Biochemist: The target is a Shewanellaceae protein containing a regulator of ribonuclease activity B domain: MTMQITREALETFFEDTREFTREHDAKFDIDQECRWSFYFADRDERRLTDLGSHLESEGYEPIGFLEADADDDDPDVMFLRVDMVETHTVDSLAKRNAEFYELASEYGILQYEGMDVGEVDGLF

The starting binder is a nanobody: EVQLVESGGGLVQPGGSLRLSCAASGFTFSDYYMSWVRQAPGKGLEWIGRISRKGSTTYNPSLKSLVTISRDNSKNTLYLQMNSLRAEDTATYYCARGKPGARFFSLYNLDYWGQGTTVTVSS

Co-folded model of the target and the binder:
Amino acid sequence: MTMQITREALETFFEDTREFTREHDAKFDIDQECRWSFYFADRDERRLTDLGSHLESEGYEPIGFLEADADDDDPDVMFLRVDMVETHTVDSLAKRNAEFYELASEYGILQYEGMDVGEVDGLF
Amino acid sequence: EVQLVESGGGLVQPGGSLRLSCAASGFTFSDYYMSWVRQAPGKGLEWIGRISRKGSTTYNPSLKSLVTISRDNSKNTLYLQMNSLRAEDTATYYCARGKPGARFFSLYNLDYWGQGTTVTVSS
Repeated sequence: MTMQITREALETFFEDTREFTREHDAKFDIDQECRWSFYFADRDERRLTDLGSHLESEGYEPIGFLEADADDDDPDVMFLRVDMVETHTVDSLAKRNAEFYELASEYGILQYEGMDVGEVDGLF
Repeated sequence: EVQLVESGGGLVQPGGSLRLSCAASGFTFSDYYMSWVRQAPGKGLEWIGRISRKGSTTYNPSLKSLVTISRDNSKNTLYLQMNSLRAEDTATYYCARGKPGARFFSLYNLDYWGQGTTVTVSS
């Protein structure tokens, strides 16, 4: 059973990020062009690799795989991260998330985990 | 209320070492992943690494050889050991708490941040 990111959660994410970037003088504005990162979780590296190849053909930058911590509840899970430099609103990101939940289901992926945002030139 | 208070910053010579501390209160410290993040003057935020509830660590690959994160759950304290410091390590260093359920590093998954402690590496 997988929790999905709600529109209300996205509204909070945007407001929290605006406040955070102002408070810490962060060098990006979530309402402008940013580096958006999207994460997919599965135990089967081949399914994640196939998904990553598909997303690369759609213009996403596959950054690579991250492993779960050894003391995680599910230590065998890996995370594919793909990035896109683009602009989002709550509405456009909600649509992207809906598409990625469906895409994960199509590829038999355990879970679309969600997204993060950062500087255009920042990978970490 | 949740509070994170960093300490241990200051002036250090190049090649030196420094240990930062983060005192946590207002929540059950042992239930949370914790992270260190830094911001050099005029630069963006840079994630340093995180530590799980039981002490498993994950680091920014570019910093992995220079830093060690540890925690003492009995003292509600998070630590950052830095070695072989360089001028480019001059920054404000923040500790931050992971959101419940977060399993990968990102700034989005940090819900409470400390005020920061400043490290200056200068001869």

How does it sit?

Structural biologist: Every structure and outcome here is computed, not measured. Numbering runs sequentially along each chain, without an antibody scheme. The binder's CDR2 lies along an acidic target loop, D69 to D73. CDR3 covers strand residues of the target, including Y39, F79, E113 and D116. The framework contributes too, resting against target F20, H24 and F124.

Biochemist: What does F104Y do in the binder's CDR3?

Structural biologist: It scores about level with the start, which remains the running best. Phenylalanine packs against target Y39, F79 and E113, whereas tyrosine keeps only Y39. The added hydroxyl brings no apparent benefit.

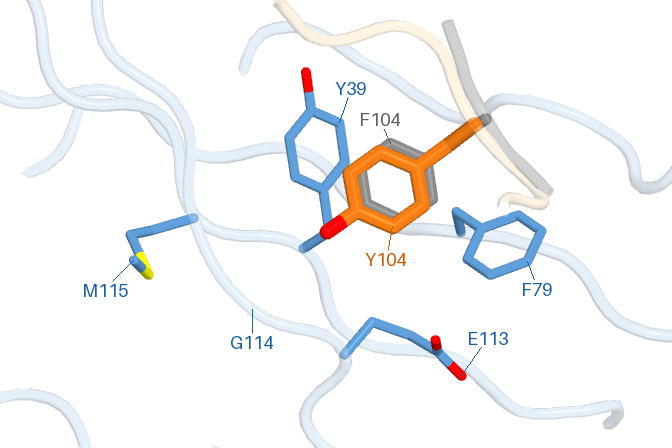
F104Y near target Y39, F79 and E113, with the old side chain gray, the new one orange and target residues blue. These views use one predicted model apiece and draw its polar contacts as dashes; the text follows the consensus of the predictions, so the two can differ.

Biochemist: And S52K/R53Y, in CDR2?

Structural biologist: That variant scores below the start. Binder S52 hydrogen-bonds to target D71, and R53 forms a salt bridge with target D73. The variant cannot be placed reliably, so I can only infer that a new lysine fails to make up for disturbing those pairings.

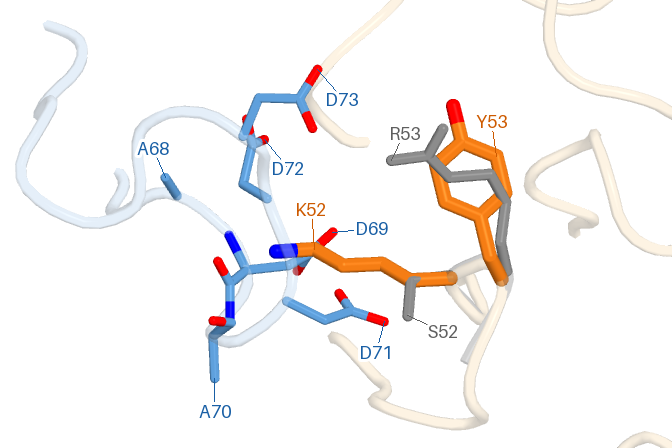
S52K/R53Y laid onto the earlier design's pose, beside target D69, D71 and D73.

Biochemist: How about S56K/F105D?

Structural biologist: It is a poorer predicted binder, with an uncertain pose. In the start, S56 of CDR2 only grazes the acidic loop, while F105 of CDR3 lies against target L66 and F124. Aspartate would suit that greasy patch badly, but either mutation could be responsible.

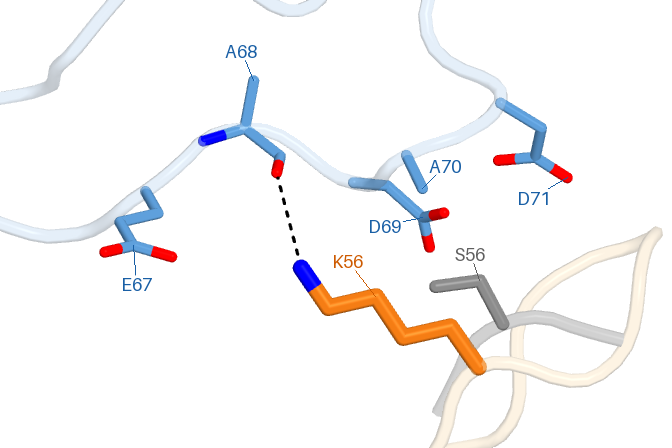
S56K beside target D69, A70 and D71.

Biochemist: What happens with L107E in CDR3?

Structural biologist: It scores below the start. The leucine's backbone hydrogen-bonds to target D116. No dependable pose emerges for glutamate, though repulsion from that aspartate is plausible.

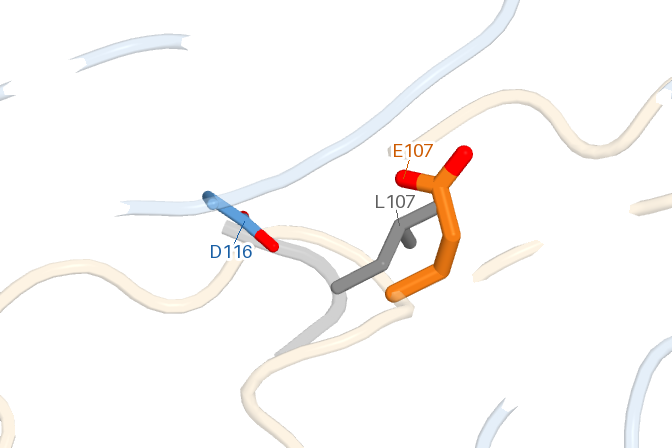
L107E beside target D116.

Biochemist: What about S52R alone?

Structural biologist: The result is a poorer predicted binder, with no settled placement. Arginine complements the loop's charge, but it may be too long for the spot where the small serine bonds to target D71.

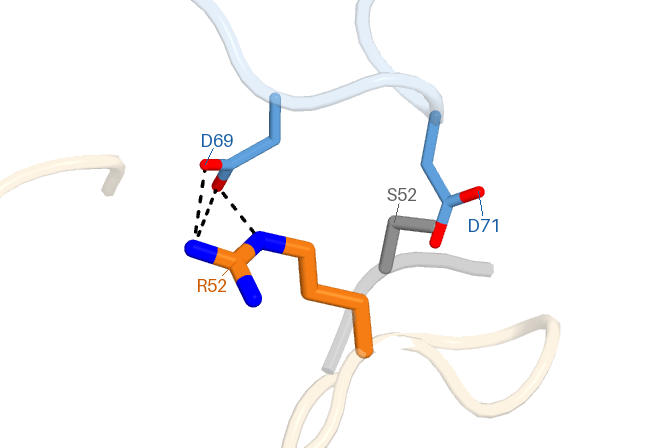
S52R beside target D69 and D71.

Biochemist: How does R50Y/L107I fare?

Structural biologist: It scores below the start. Tyrosine cannot reproduce the salt bridge from R50 in CDR2 to target D69, and isoleucine branches close to the backbone that bonds to target D116. Either might matter, but the pose is too uncertain to tell.

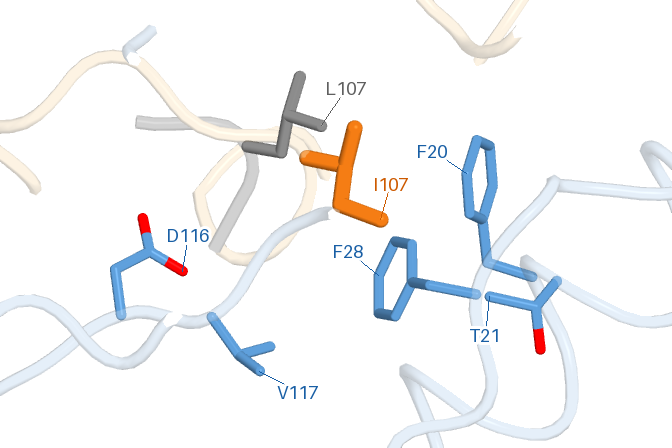
L107I near target F20, F28 and D116.

Biochemist: And S52D/K54N?

Structural biologist: This is a poorer predicted binder. Both original CDR2 residues engage target D71, S52 by a hydrogen bond and K54 by its backbone and packing. There is no trustworthy new pose, but adding an acid and removing a base beside an acidic loop probably hurts.

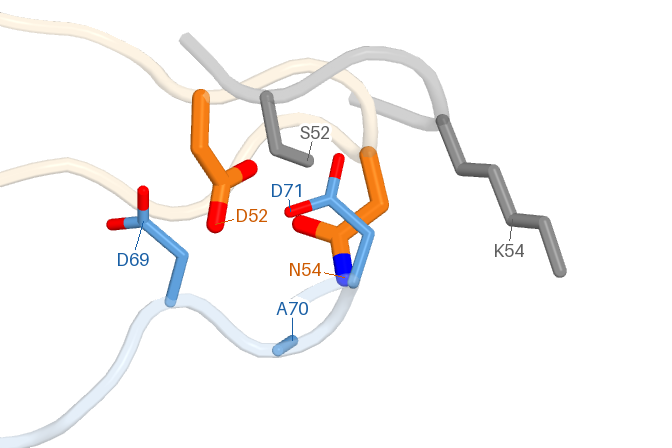
S52D/K54N beside target D69, A70 and D71.

Biochemist: What does S56Y give?

Structural biologist: A variant that scores below the start and cannot be positioned with confidence. Serine only brushes target D69, A70 and D71, so its contacts explain little. Perhaps a ring lacks room there.

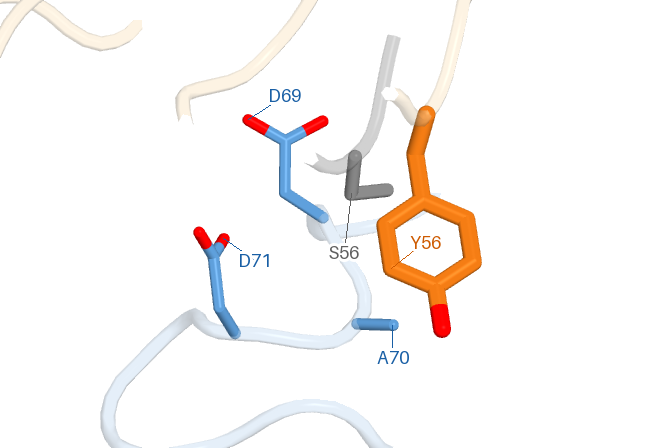
S56Y beside target D69, A70 and D71.

Biochemist: What about R50Y by itself?

Structural biologist: It is a poorer predicted binder than the start, even with binder L107 intact. Its placement is unresolved, but the likely cost is the arginine's salt bridge to target D69.

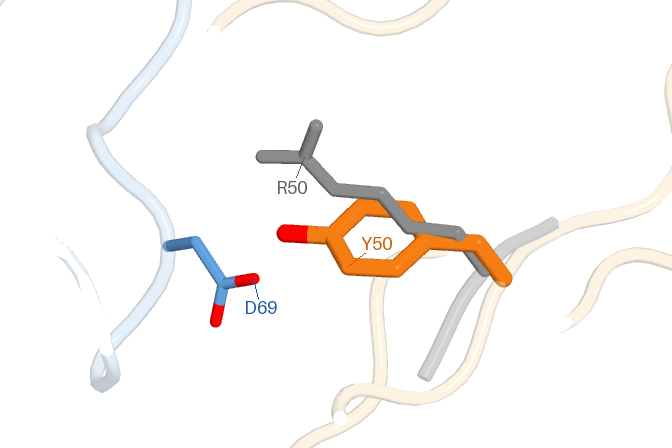
R50Y beside target D69.

Biochemist: And R103Y, in CDR3?

Structural biologist: That scores below the start. The arginine pairs with target D72 and E113 while leaning on target F79. Tyrosine has no reliable pose. It might preserve some packing, but it cannot supply the positive charge.

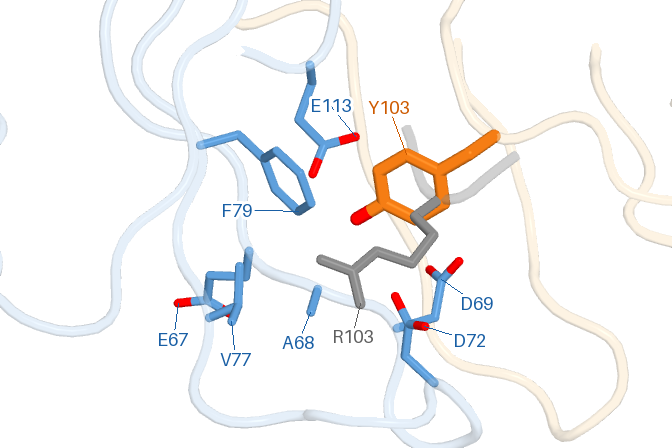
R103Y near target D72, F79 and E113.

Biochemist: How does Y33R/P100E come out?

Structural biologist: It scores above the start and becomes the running best. In CDR1, Y33 hardly meets the acidic loop, whereas R33 forms salt bridges with target D69 and D72. Position 100 in CDR3 makes no lasting target contact as either residue. That suggests the arginine helps, although no variant separates the two mutations.

Elsewhere, binder L107 gains packing with target F28, and binder Y108 with target I5 and M115. Binder K54 and S106 lose their hydrogen bonds, and F105 leaves target L66.

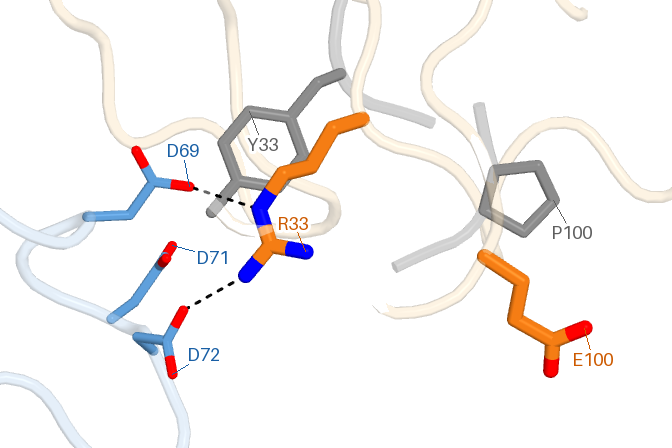
Y33R/P100E with target D69, D71 and D72.

Biochemist: On that background, what does S56T do?

Structural biologist: It scores below the running best. By now binder S56 nestles against target D71 and hydrogen-bonds with both it and the backbone of target A70. Threonine only packs against A70, so its extra methyl may spoil the bonding geometry.

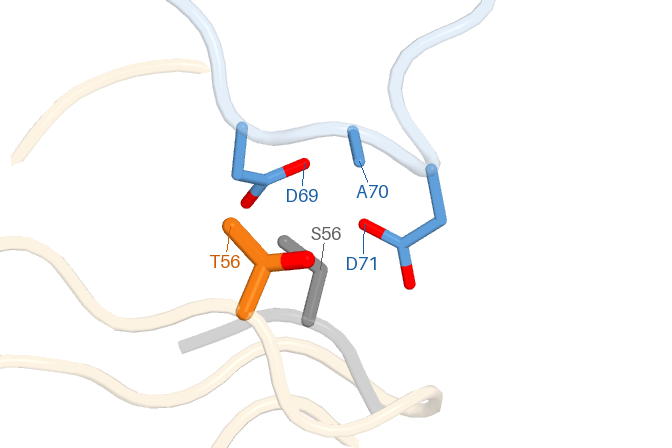
S56T beside target D69, A70 and D71.

Biochemist: And S106G, in CDR3?

Structural biologist: It is a better predicted binder and joins Y33R/P100E in the running best. Serine rests against target D116, whereas glycine makes a backbone hydrogen bond to it, perhaps because the loop can bend more freely. Binder R103 regains its salt bridge to target D72, and K54 its backbone bond to target D71. Binder S56 loses its bond to target A70, and a backbone bond to target E119 passes from binder G44 to L45.

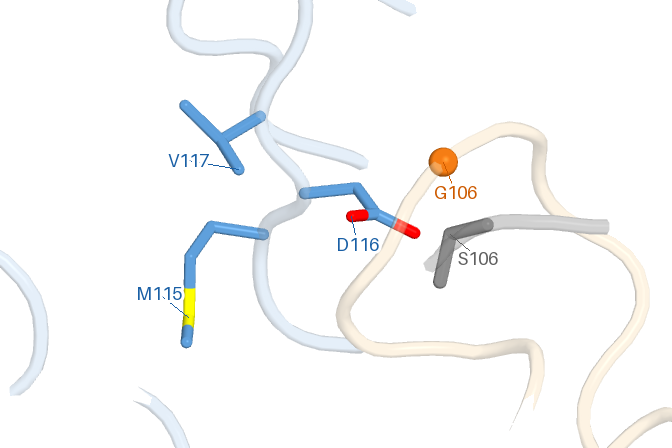
S106G beside target M115, D116 and V117.

Biochemist: What comes of L107V?

Structural biologist: It scores far below the running best. Leucine reaches target F20 and F28 and bonds through its backbone to target D116, while the shorter valine holds no consistent contact. Binder Y108 shifts onto those phenylalanines, and binder Y94, R103 and F104 lose contacts with target H24, D72 and L66, respectively. Leucine's reach and shape seem to keep CDR3 seated.

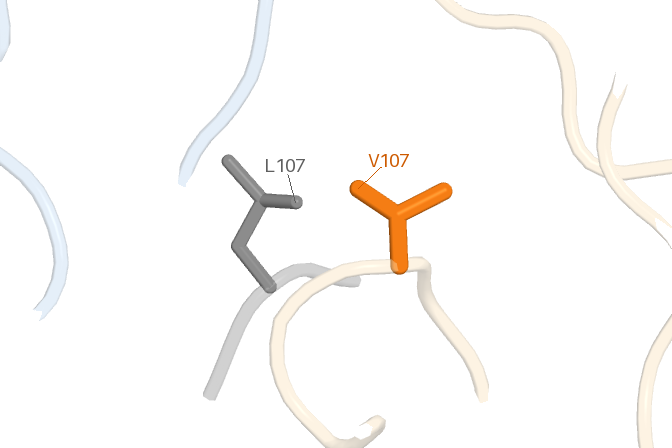
L107V with the old binder laid onto the new pose, and no target residue near enough to draw.

Biochemist: How about N109D, also in CDR3?

Structural biologist: That makes a poorer predicted binder. Asparagine hydrogen-bonds to target D116 through both backbone and side chain, but aspartate scarcely reaches it. Replacing a hydrogen-bond donor with a negative charge probably pushes them apart.

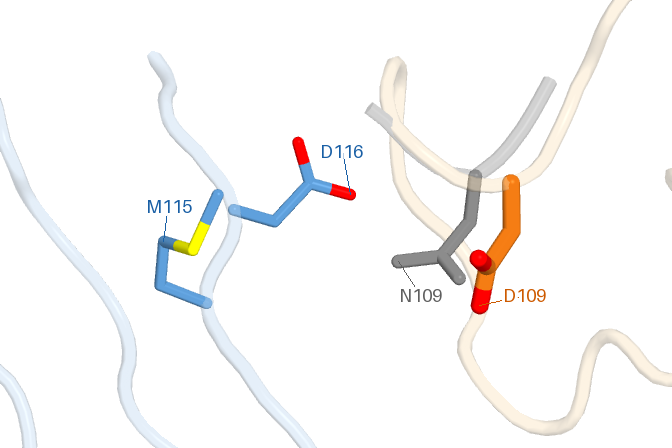
N109D beside target M115 and D116.

Biochemist: And N109F?

Structural biologist: It scores above the running best and is kept. Phenylalanine gives up the side-chain hydrogen bond but retains the backbone one, and it packs across target Y39, G114, M115 and D116. The added burial appears to outweigh the lost bond. Elsewhere, the bond to target E119 returns from binder L45 to G44, binder S56 recovers its bond to target A70, and binder K54 loses its backbone bond.

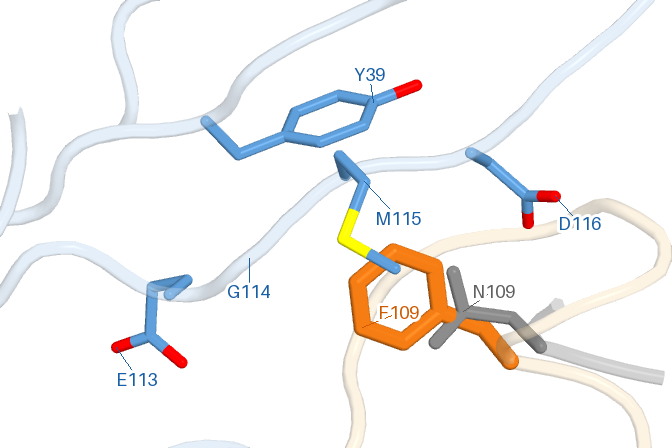
N109F near target Y39, G114, M115 and D116.

Biochemist: Which design is best overall?

Structural biologist: The one carrying Y33R/P100E/S106G/N109F, a far better predicted binder than the start, with a confidently modelled interface: EVQLVESGGGLVQPGGSLRLSCAASGFTFSDYRMSWVRQAPGKGLEWIGRISRKGSTTYNPSLKSLVTISRDNSKNTLYLQMNSLRAEDTATYYCARGKEGARFFGLYFLDYWGQGTTVTVSS

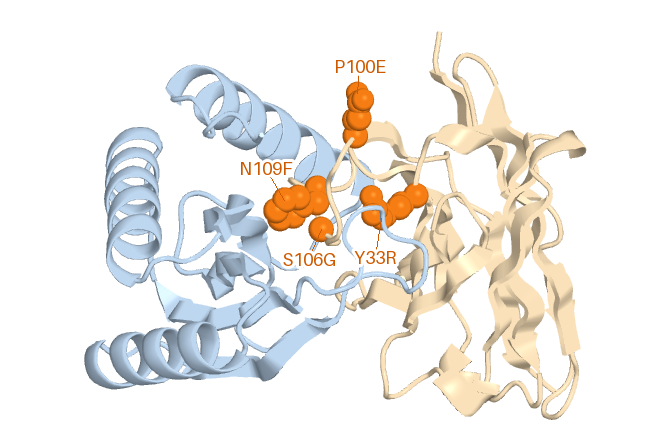
The whole final complex, with the target pale blue, the binder pale orange and side chains that differ from the start as orange spheres.

Biochemist: So what does this target want from a binder?

Structural biologist: The predictions favor arginines at binder positions 33, 50, 53 and 103, pairing with target D69, D72, D73 and E113. Placement matters as well as charge, since they prefer small serines at binder 52 and 56, right against the acidic loop.

In CDR3, they favor glycine at 106 and backbone hydrogen bonds from 107 through 109 to target D116, surrounded by hydrophobic packing. That means leucine at 107 against target F20 and F28, phenylalanines at 104 and 109 against target Y39, and tyrosine at 108 against target I5 and F13. Binder F105 and the framework's L45, W47, Y94 and W113 cover target F20, H24 and F124.

They disfavor acidic side chains at binder 107 or 109, tyrosine in place of arginine at 50 or 103, extra bulk at 52 or 56, and especially shortening L107 to valine.